Mutating a minibinder against protocatechuate 3,4-dioxygenase

The target is protocatechuate 3,4-dioxygenase from Burkholderiales.

Target sequence: MSQPTPALPITSSQTIGPFPHEGWRWAFDAGNAARPVQITGRVFDGDGVPVSDAVLEAWVPGAEAGAAVPGLPGLYRTHTADDGTFGFALPHHGIANEPACYVVVFARGLLKHQFTAVYLADDPSAPLLKQVPAERRATLLAQPAAGGGHTWDLHLQGPAETVFFDFS

Starting binder sequence: MNPTYKDKKDDKYLDYDDEKGISSEMIIIIIELAAEKLPDFSPNKSVLELIRIYMEYYDYFLNIFLFLFSLLN

A model of the two together, with the target as the first chain:
């Protein structure tokens, strides 16, 4: 590990303090505009309020080493900003029937991890999408953005709740 | 184990009440504890299998911290 870590812990206050992730900075991906898959979005709670203290992990199928977490290839971790926005810059994998990435979200109000998948286009042969009722599949589809890349919002609860999956 | 679709009703434990949750700092600690428990995986491992094992450690540590938090409050 070649980068120094901050010496002092971040205060825990009633909300995320200033950059609680500084002590774990080596585990967060800084982004790279050259990566071919760019996904941006916002995390919302059940009342439609942006969630500023979420951690998101994108897990890219077949990705090579070089992810933010050593020993876990394909992992790209980010967090939401104060306005609830997040961004992923990911490699392209080209594997049939796989999503662009799997996503795990963590937030202080969640009593367990929440796991989902993001597709850049509808894929009728994808095993995970086949399980999802047709009216709910749109929550897993990222939309092309005018400037390039894709947008995908994540809704933890409520009428627009993103489809989540269980490991059993 | 392959992941399975869950009904929205099964996600009833999402709660942003500070009295029921752990801090964001503790969430990061739990994430890193889970990541540190996994051995390096070879390129032939399915990403879903990696996620499944990682999340089992996360839920394990989360439940320990929630239990400890409840004892202190």
């Amino acid at each position: 590990m070649s980068q120094p870590t901050p010496a002092l812990p971040i205060t825990s206050s009633q909300t995320i303090g200033p950059f609680p992730h500084e002590g774990w900075r080596w585990a967060f991906d800084a982004g790279n505009a050259a990566r071919p898959v760019q996904i941006t979005g916002r995390v919302f709670d059940g009342d439609g309020v942006p969630v500023s203290d979420a951690v998101l992990e994108a897990w890219v199928p077949g990705a090579e080493a070089g992810a933010a977490v050593p020993g876990l290839p394909g992992l790209y971790r980010t967090h939401t900003a104060d306005d609830g926005t997040f961004g992923f810059a990911l490699p392209h994998h080209g594997i049939a029937n796989e999503p662009a990435c799997y996503v795990v979200v963590f937030a202080r109000g969640l009593l367990k991890h929440q796991f989902t998948a993001v597709y850049l286009a509808d894929d009728p042969s994808a095993p995970l999408l086949k399980q999802v009722p047709a009216e709910r599949r749109a929550t897993l589809l990222a939309q092309p953005a005018a400037g390039g890349g894709h947008t995908w919002d994540l809704h933890l609860q409520g009428p627009a709740e993103t489809v989540f999956f269980d490991f059993s | 184990m392959n992941p399975t679709y869950k009904d929205k009703k099964d996600d009833k434990y999402l709660d942003y009440d500070d009295e029921k949750g752990i801090s964001s700092e503790m969430i990061i600690i739990i994430i890193e504890l889970a990541a540190e428990k996994l051995p390096d995986f070879s390129p032939n491992k399915s990403v879903l299998e990696l996620i499944r094992i990682y999340m089992e450690y996360y839920d394990y540590f989360l439940n320990i911290f929630l239990f400890l938090f409840s004892l202190l409050n």

All structures and outcomes described here are computed predictions, and none has been measured in the laboratory.

The first mutant, I51T, ranks worse than the starting binder. In the binder's second helix, I51 lies among the target's aromatic residues W59, Y102, F115 and F167. Threonine, which is smaller and polar, loses touch with Y102 and probably fills this hydrophobic site less well. The starting design remains the running best.

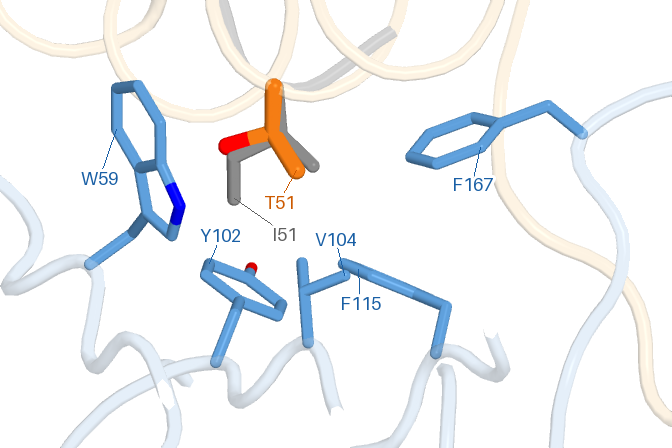
I51T beside the target's W59, Y102, F115 and F167, with the old side chain in gray, the new one in orange and target residues in blue. The close-ups each come from a single predicted structure, whose polar contacts are dashed; only those that persist from model to model count as bonds in the text.

M55L, one turn along the same helix, is predicted to improve binding. The methionine touches the target's V104, F106 and H113; leucine keeps V104 and H113 but trades F106 for F167. The binder's D59 also gains a salt bridge to the target's K112. Leucine's less flexible hydrophobic side chain may settle more readily on this surface. This mutant becomes the running best.

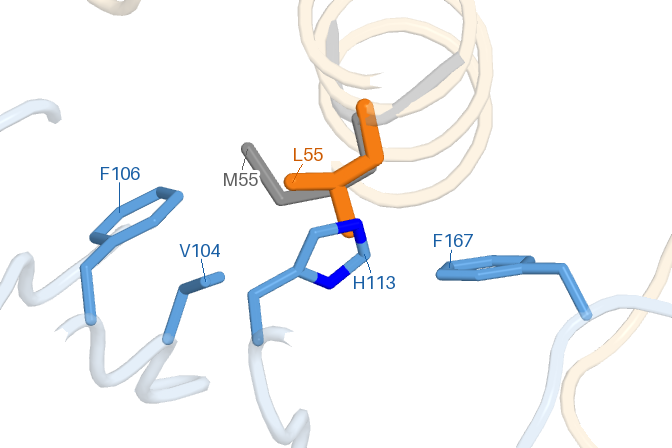
M55L with the target's V104, F106, H113 and F167.

Combining S24N with I51Y gives a mutant that ranks worse than the running best. In the first helix, N24 makes closer contact with the target's D53 than serine does. Y51 leaves the target's Y102 and F115, reaching instead to L72, L75 and the backbone of P73, and the binder shifts on the target. The ring may be too bulky for the isoleucine's site, although the two mutations are not tested separately.

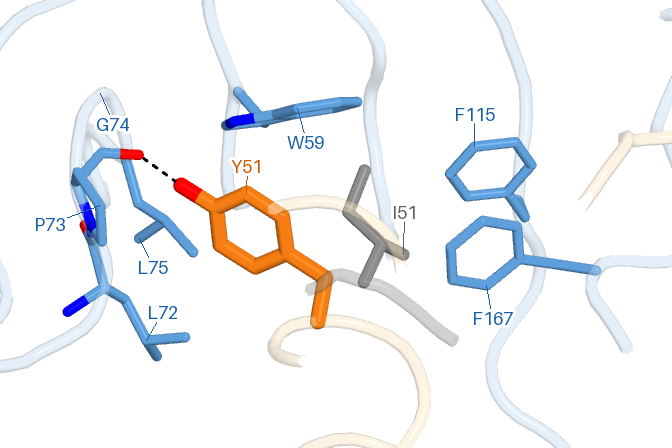
I51Y with the target's W59, L72, P73, L75, F115 and F167.

D18E leaves the ranking about the same. In the running best, this residue of the binder's long N-terminal loop has no stable target contact. E18 hydrogen-bonds to the target's R108, but through its backbone, so the longer side chain has no evident role. It is not kept.

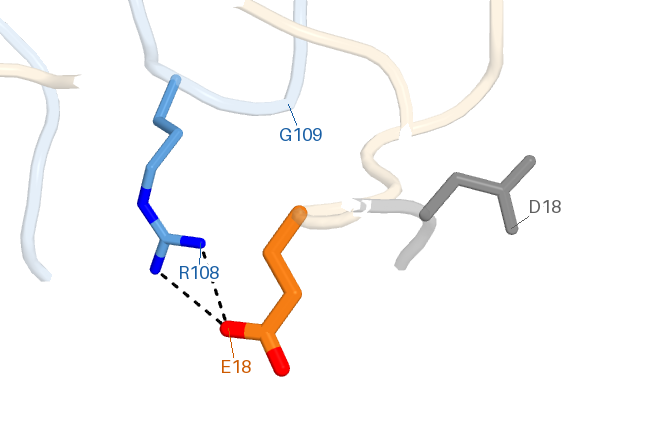
D18E near the target's R108 and G109.

With K8P, predicted binding is essentially unchanged. The loop lysine hydrogen-bonds to the target's backbone at G158 and P159 and rests against E161, but it also sits near the positive R136. Proline gives up both the bonds and the likely repulsion, and these effects may cancel. K8 stays.

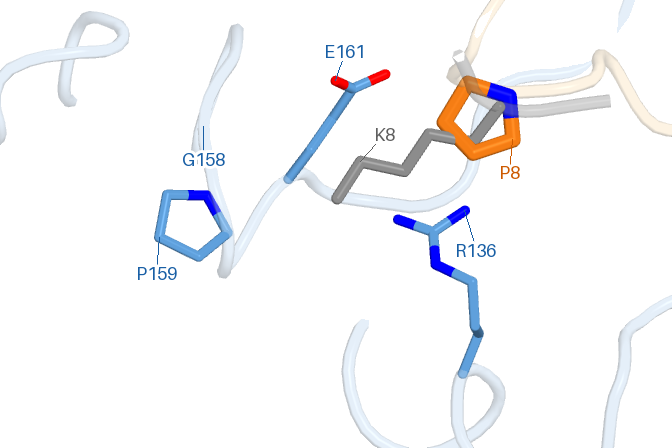
K8P with the target's R136, G158, P159 and E161.

The double mutant Y5W and S23P ranks level with the running best. The binder's Y5 lies against the target's Q131, V132, P133, V163 and F165, and its backbone hydrogen-bonds to Q131. Tryptophan retains all of this except the V132 contact, while loop position 23 only grazes the target's R108 as either residue. Neither mutation is carried forward.

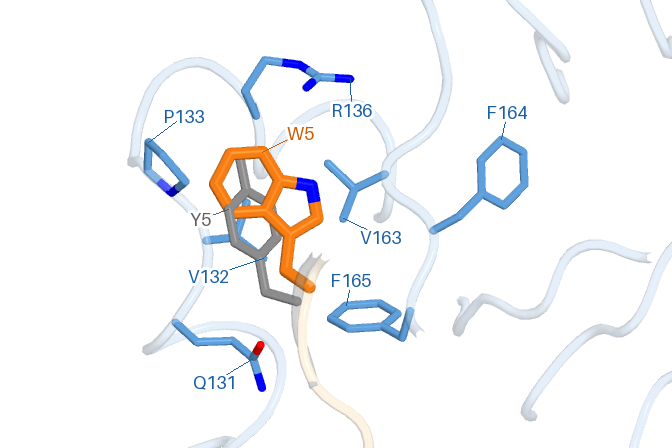
Y5W with the target's Q131, V132, P133, V163 and F165.

Pairing M1A with Y5F makes no appreciable difference to the ranking. The binder's first residue hardly meets the target either way. F5 makes the same contacts as W5, which suggests that the tyrosine hydroxyl is dispensable. The running best stands.

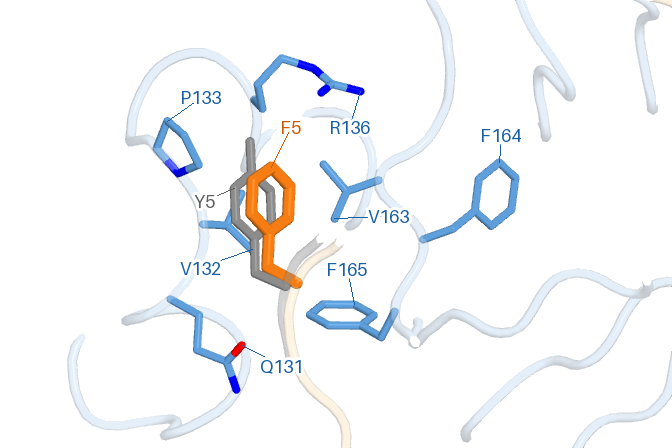
Y5F with the target's Q131, V132, P133, V163 and F165.

D40T is predicted to have little effect on binding. In the first helix, D40 only brushes the target's G71, and threonine has no lasting target contact. The position appears peripheral, and the aspartate is retained.

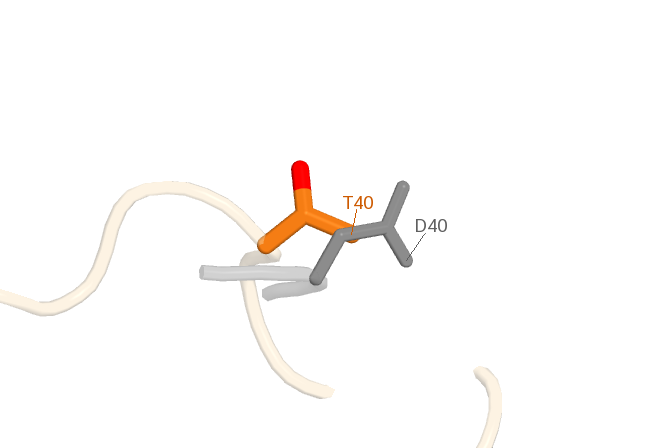
D40T, with no target residue close enough to be drawn.

Y5V together with I51M ranks about the same as the running best and is set aside. V5 loses the target's P133 but keeps the other hydrophobic contacts and the backbone bond to Q131. M51 preserves all of isoleucine's aromatic partners on the target and adds V104. Alongside the threonine and tyrosine results, this suggests that position 51 needs a medium-sized, nonpolar side chain.

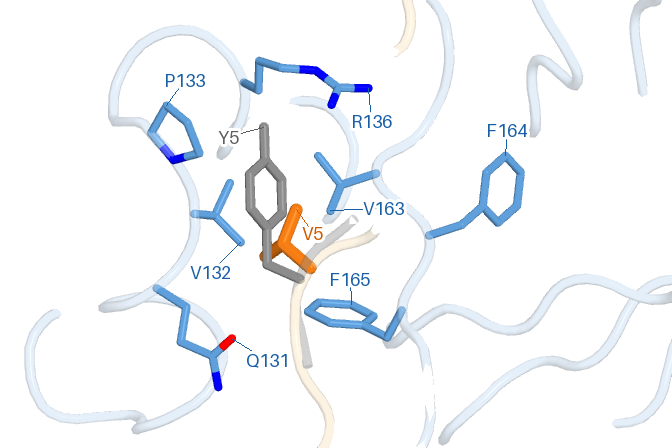
Y5V with the target's Q131, V132, P133, V163 and F165.

The combination of L14E and P39A is predicted to improve binding. In the loop, L14 lies against the target's Q114 and Q157, whereas glutamate only skims Q157. Position 39 remains marginal, brushing the target's G71 as proline and L72 as alanine. Meanwhile the binder's K9 gains a hydrogen bond to the target's L156 backbone and contacts with Q157 and E161.

The mutated residues' own contacts do not explain the gain. Glutamate may let the loop settle differently, or alanine may suit the first helix better than proline, but neither is tested alone. Both join M55L in the new running best.

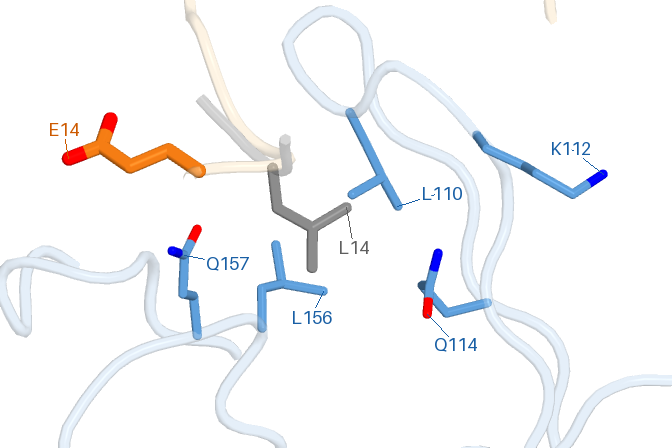
L14E with the target's Q114, L156 and Q157.

R52K produces no real change in rank. Both side chains extend from the second helix to lie against the target's F167, presumably using the hydrocarbon stretch they have in common. R52 is retained.

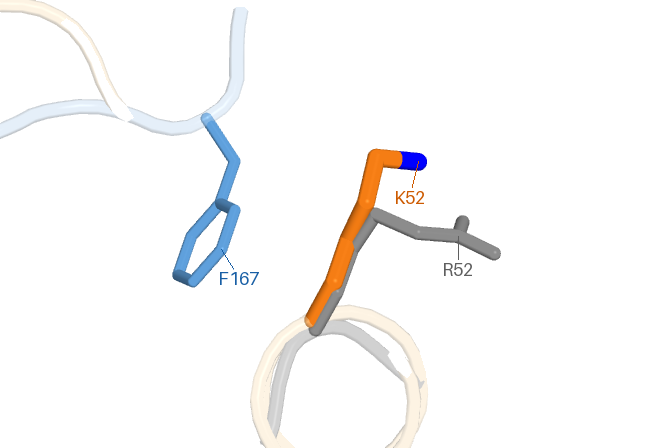
R52K beside the target's F167.

For T4K, the ranking holds steady. The binder's backbone here hydrogen-bonds to the backbone of the target's D166, and does so with either side chain. The new positive charge forms no salt bridge with that aspartate, and the mutation is dropped.

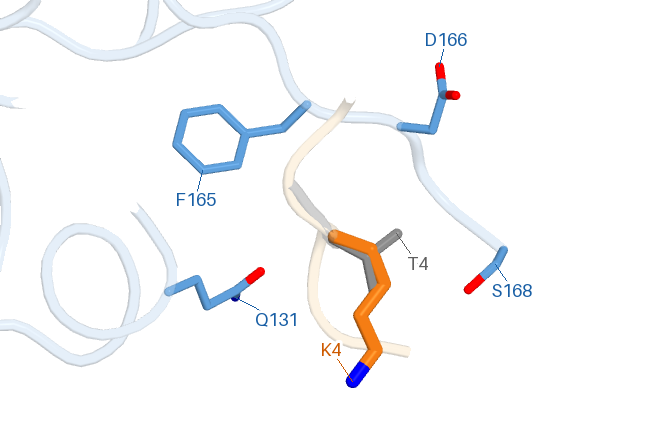
T4K with the target's F165, D166 and S168.

S24Y leaves predicted binding much as it is. In the running best, the serine touches the target's F19, while tyrosine reaches D53 and V55 instead. The larger ring seems to exchange one contact patch for another of similar value, so S24 stays.

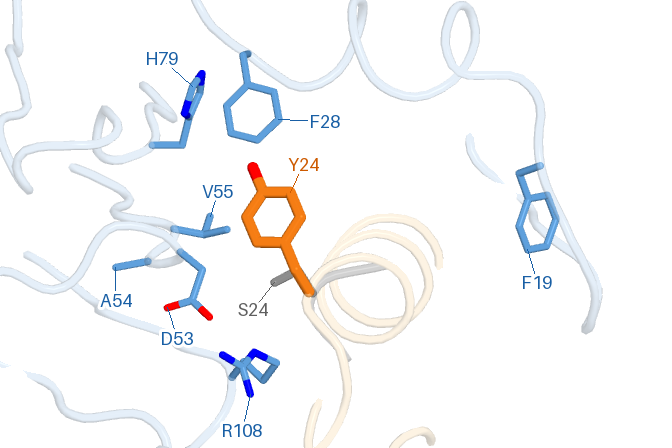
S24Y with the target's F19, D53 and V55.

A mutant carrying both T4K and V47L ranks alongside the running best without replacing it. K4 again keeps the backbone bond to the target's D166. In the second helix, leucine meets the same target residues as valine, namely W59, P61 and Y102, so this hydrophobic site appears to tolerate a little extra bulk.

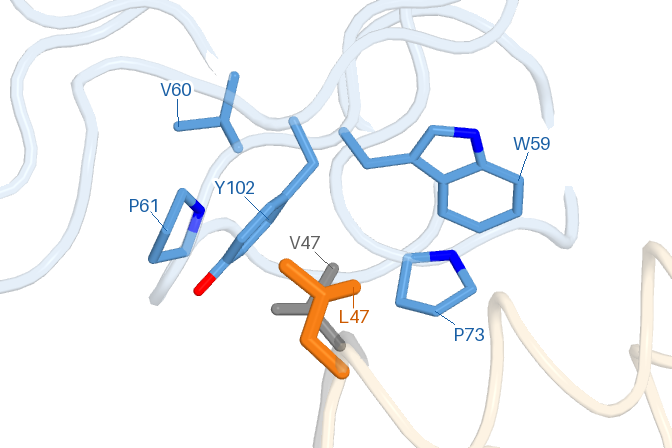
V47L with the target's W59, P61 and Y102.

D15I with Y58D is predicted to impair binding severely. The loop residue D15 has a backbone hydrogen bond to the target's L111; I15 loses it and lies against L110, Q114, L156 and Q157. In the second helix, Y58 covers the target's F106 and H113. D58 still touches F106 and hydrogen-bonds to H113, but the binder's D59 loses its own bond to that histidine. A displaced loop or a charge in place of an aromatic ring could each be costly, and the pair is discarded without separating them.

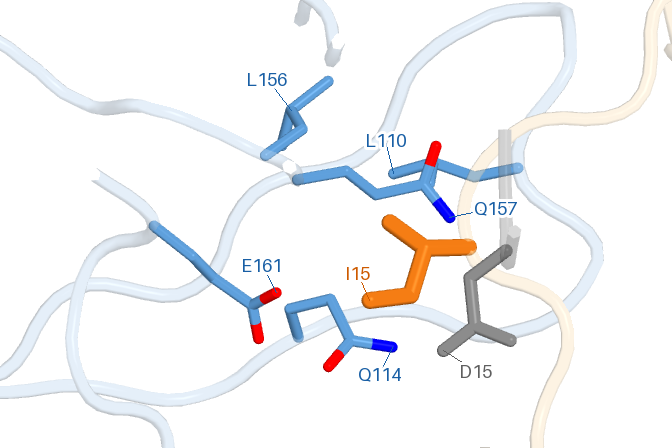
D15I with the target's L110, Q114, L156 and Q157.

The mutant combining P3V and I31D ranks far worse than the running best. V3 keeps proline's contacts with the target's F115, L128, Q131 and F167, and adds F165. In the first helix, I31 rests against the target's R77 and F106. Aspartate forms a salt bridge with R77, but loses F106 and sits close to the negative E57. Lost hydrophobic contact and charge repulsion make I31D the likelier cause, though a contribution from P3V cannot be excluded.

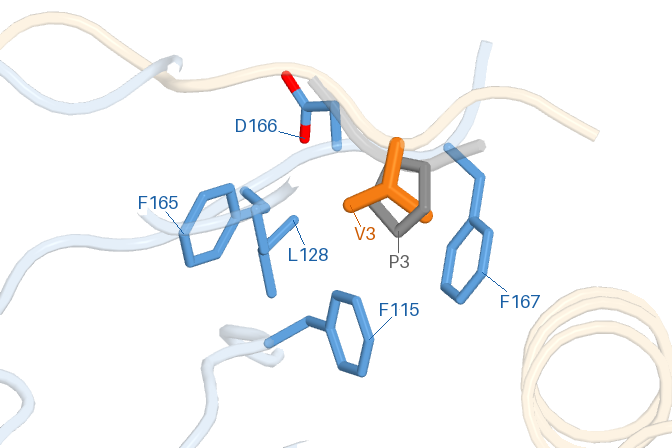
P3V with the target's F115, L128, F165 and F167.

E32D and A35T, both in the first helix, together leave the ranking about where it is. D32 touches the target's W26, as glutamate does. A35 is only loosely near the target's V69, L72 and R77, whereas threonine meets L72 and hydrogen-bonds to R77. The added contacts bring no clear predicted benefit, and neither mutation is kept.

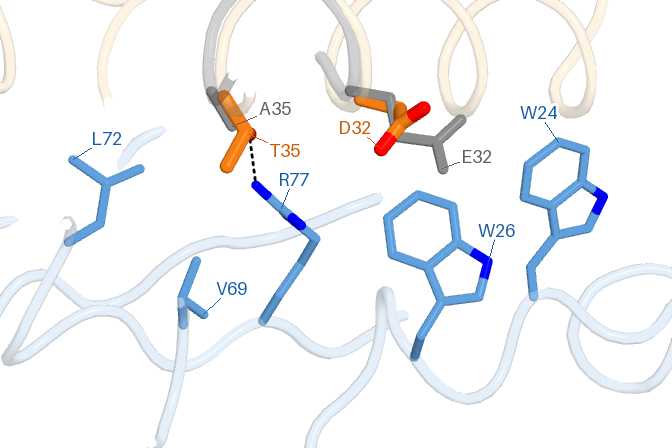
E32D and A35T with the target's W26, V69, L72 and R77.

On its own, E32D is close to neutral for predicted binding. The shorter side chain exchanges contact with the target's W26 for a salt bridge to R77, apparently an even trade. E32 stays.

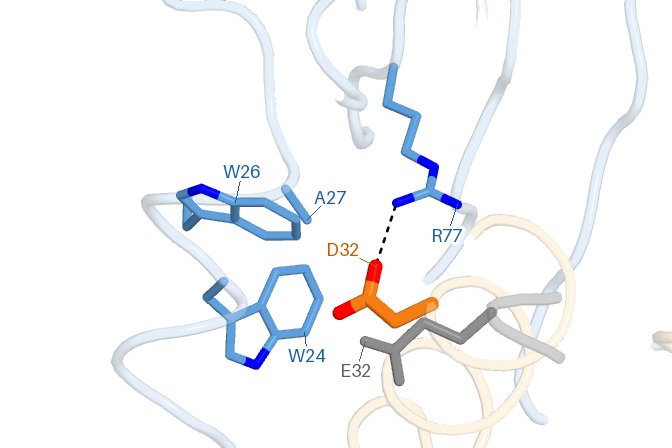
E32D with the target's W24, W26 and R77.

The best design overall carries L14E, P39A and M55L. It ranks far better than the starting binder, and its interface is predicted with confidence.

Final binder sequence: MNPTYKDKKDDKYEDYDDEKGISSEMIIIIIELAAEKLADFSPNKSVLELIRIYLEYYDYFLNIFLFLFSLLN

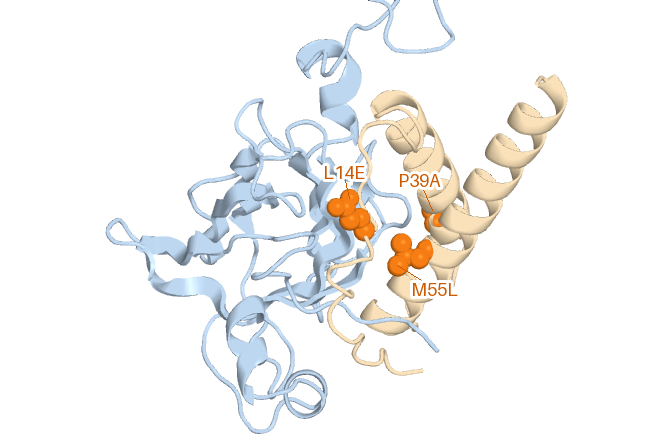
The final complex, with the target in pale blue, the binder in pale orange and the side chains that differ from the start as orange spheres.

The predictions favor a binder that covers the target's hydrophobic surface at W59, Y102, V104, F106, F115 and F167 with well-fitted nonpolar side chains. That means valine or leucine at binder position 47, isoleucine or perhaps methionine at 51, and leucine at 55. The binder's I31 and Y58 both meet the target's F106 and seem worth preserving, while its D59 supplies polar contacts to the target's K112 and H113.

The binder's long loop attaches largely through backbone hydrogen bonds, including those from positions 3 to 6 to the target's Q131, F164 and D166, and from position 15 to L111. Its K6 and K9 add salt bridges to the target's D166 and E161. Binder position 5 accepts varied hydrophobic residues, and positions 4, 8, 18, 24, 32, 40 and 52 each tolerate a substitution. E14 and A39 are favored as a pair.

The predictions argue against threonine at binder position 51 and, less certainly because they appear only in double mutants, against tyrosine at 51, isoleucine at 15 and aspartate at 31 or 58. On this target, a new hydrogen bond or salt bridge seems a poor exchange for a well-fitted hydrophobic contact.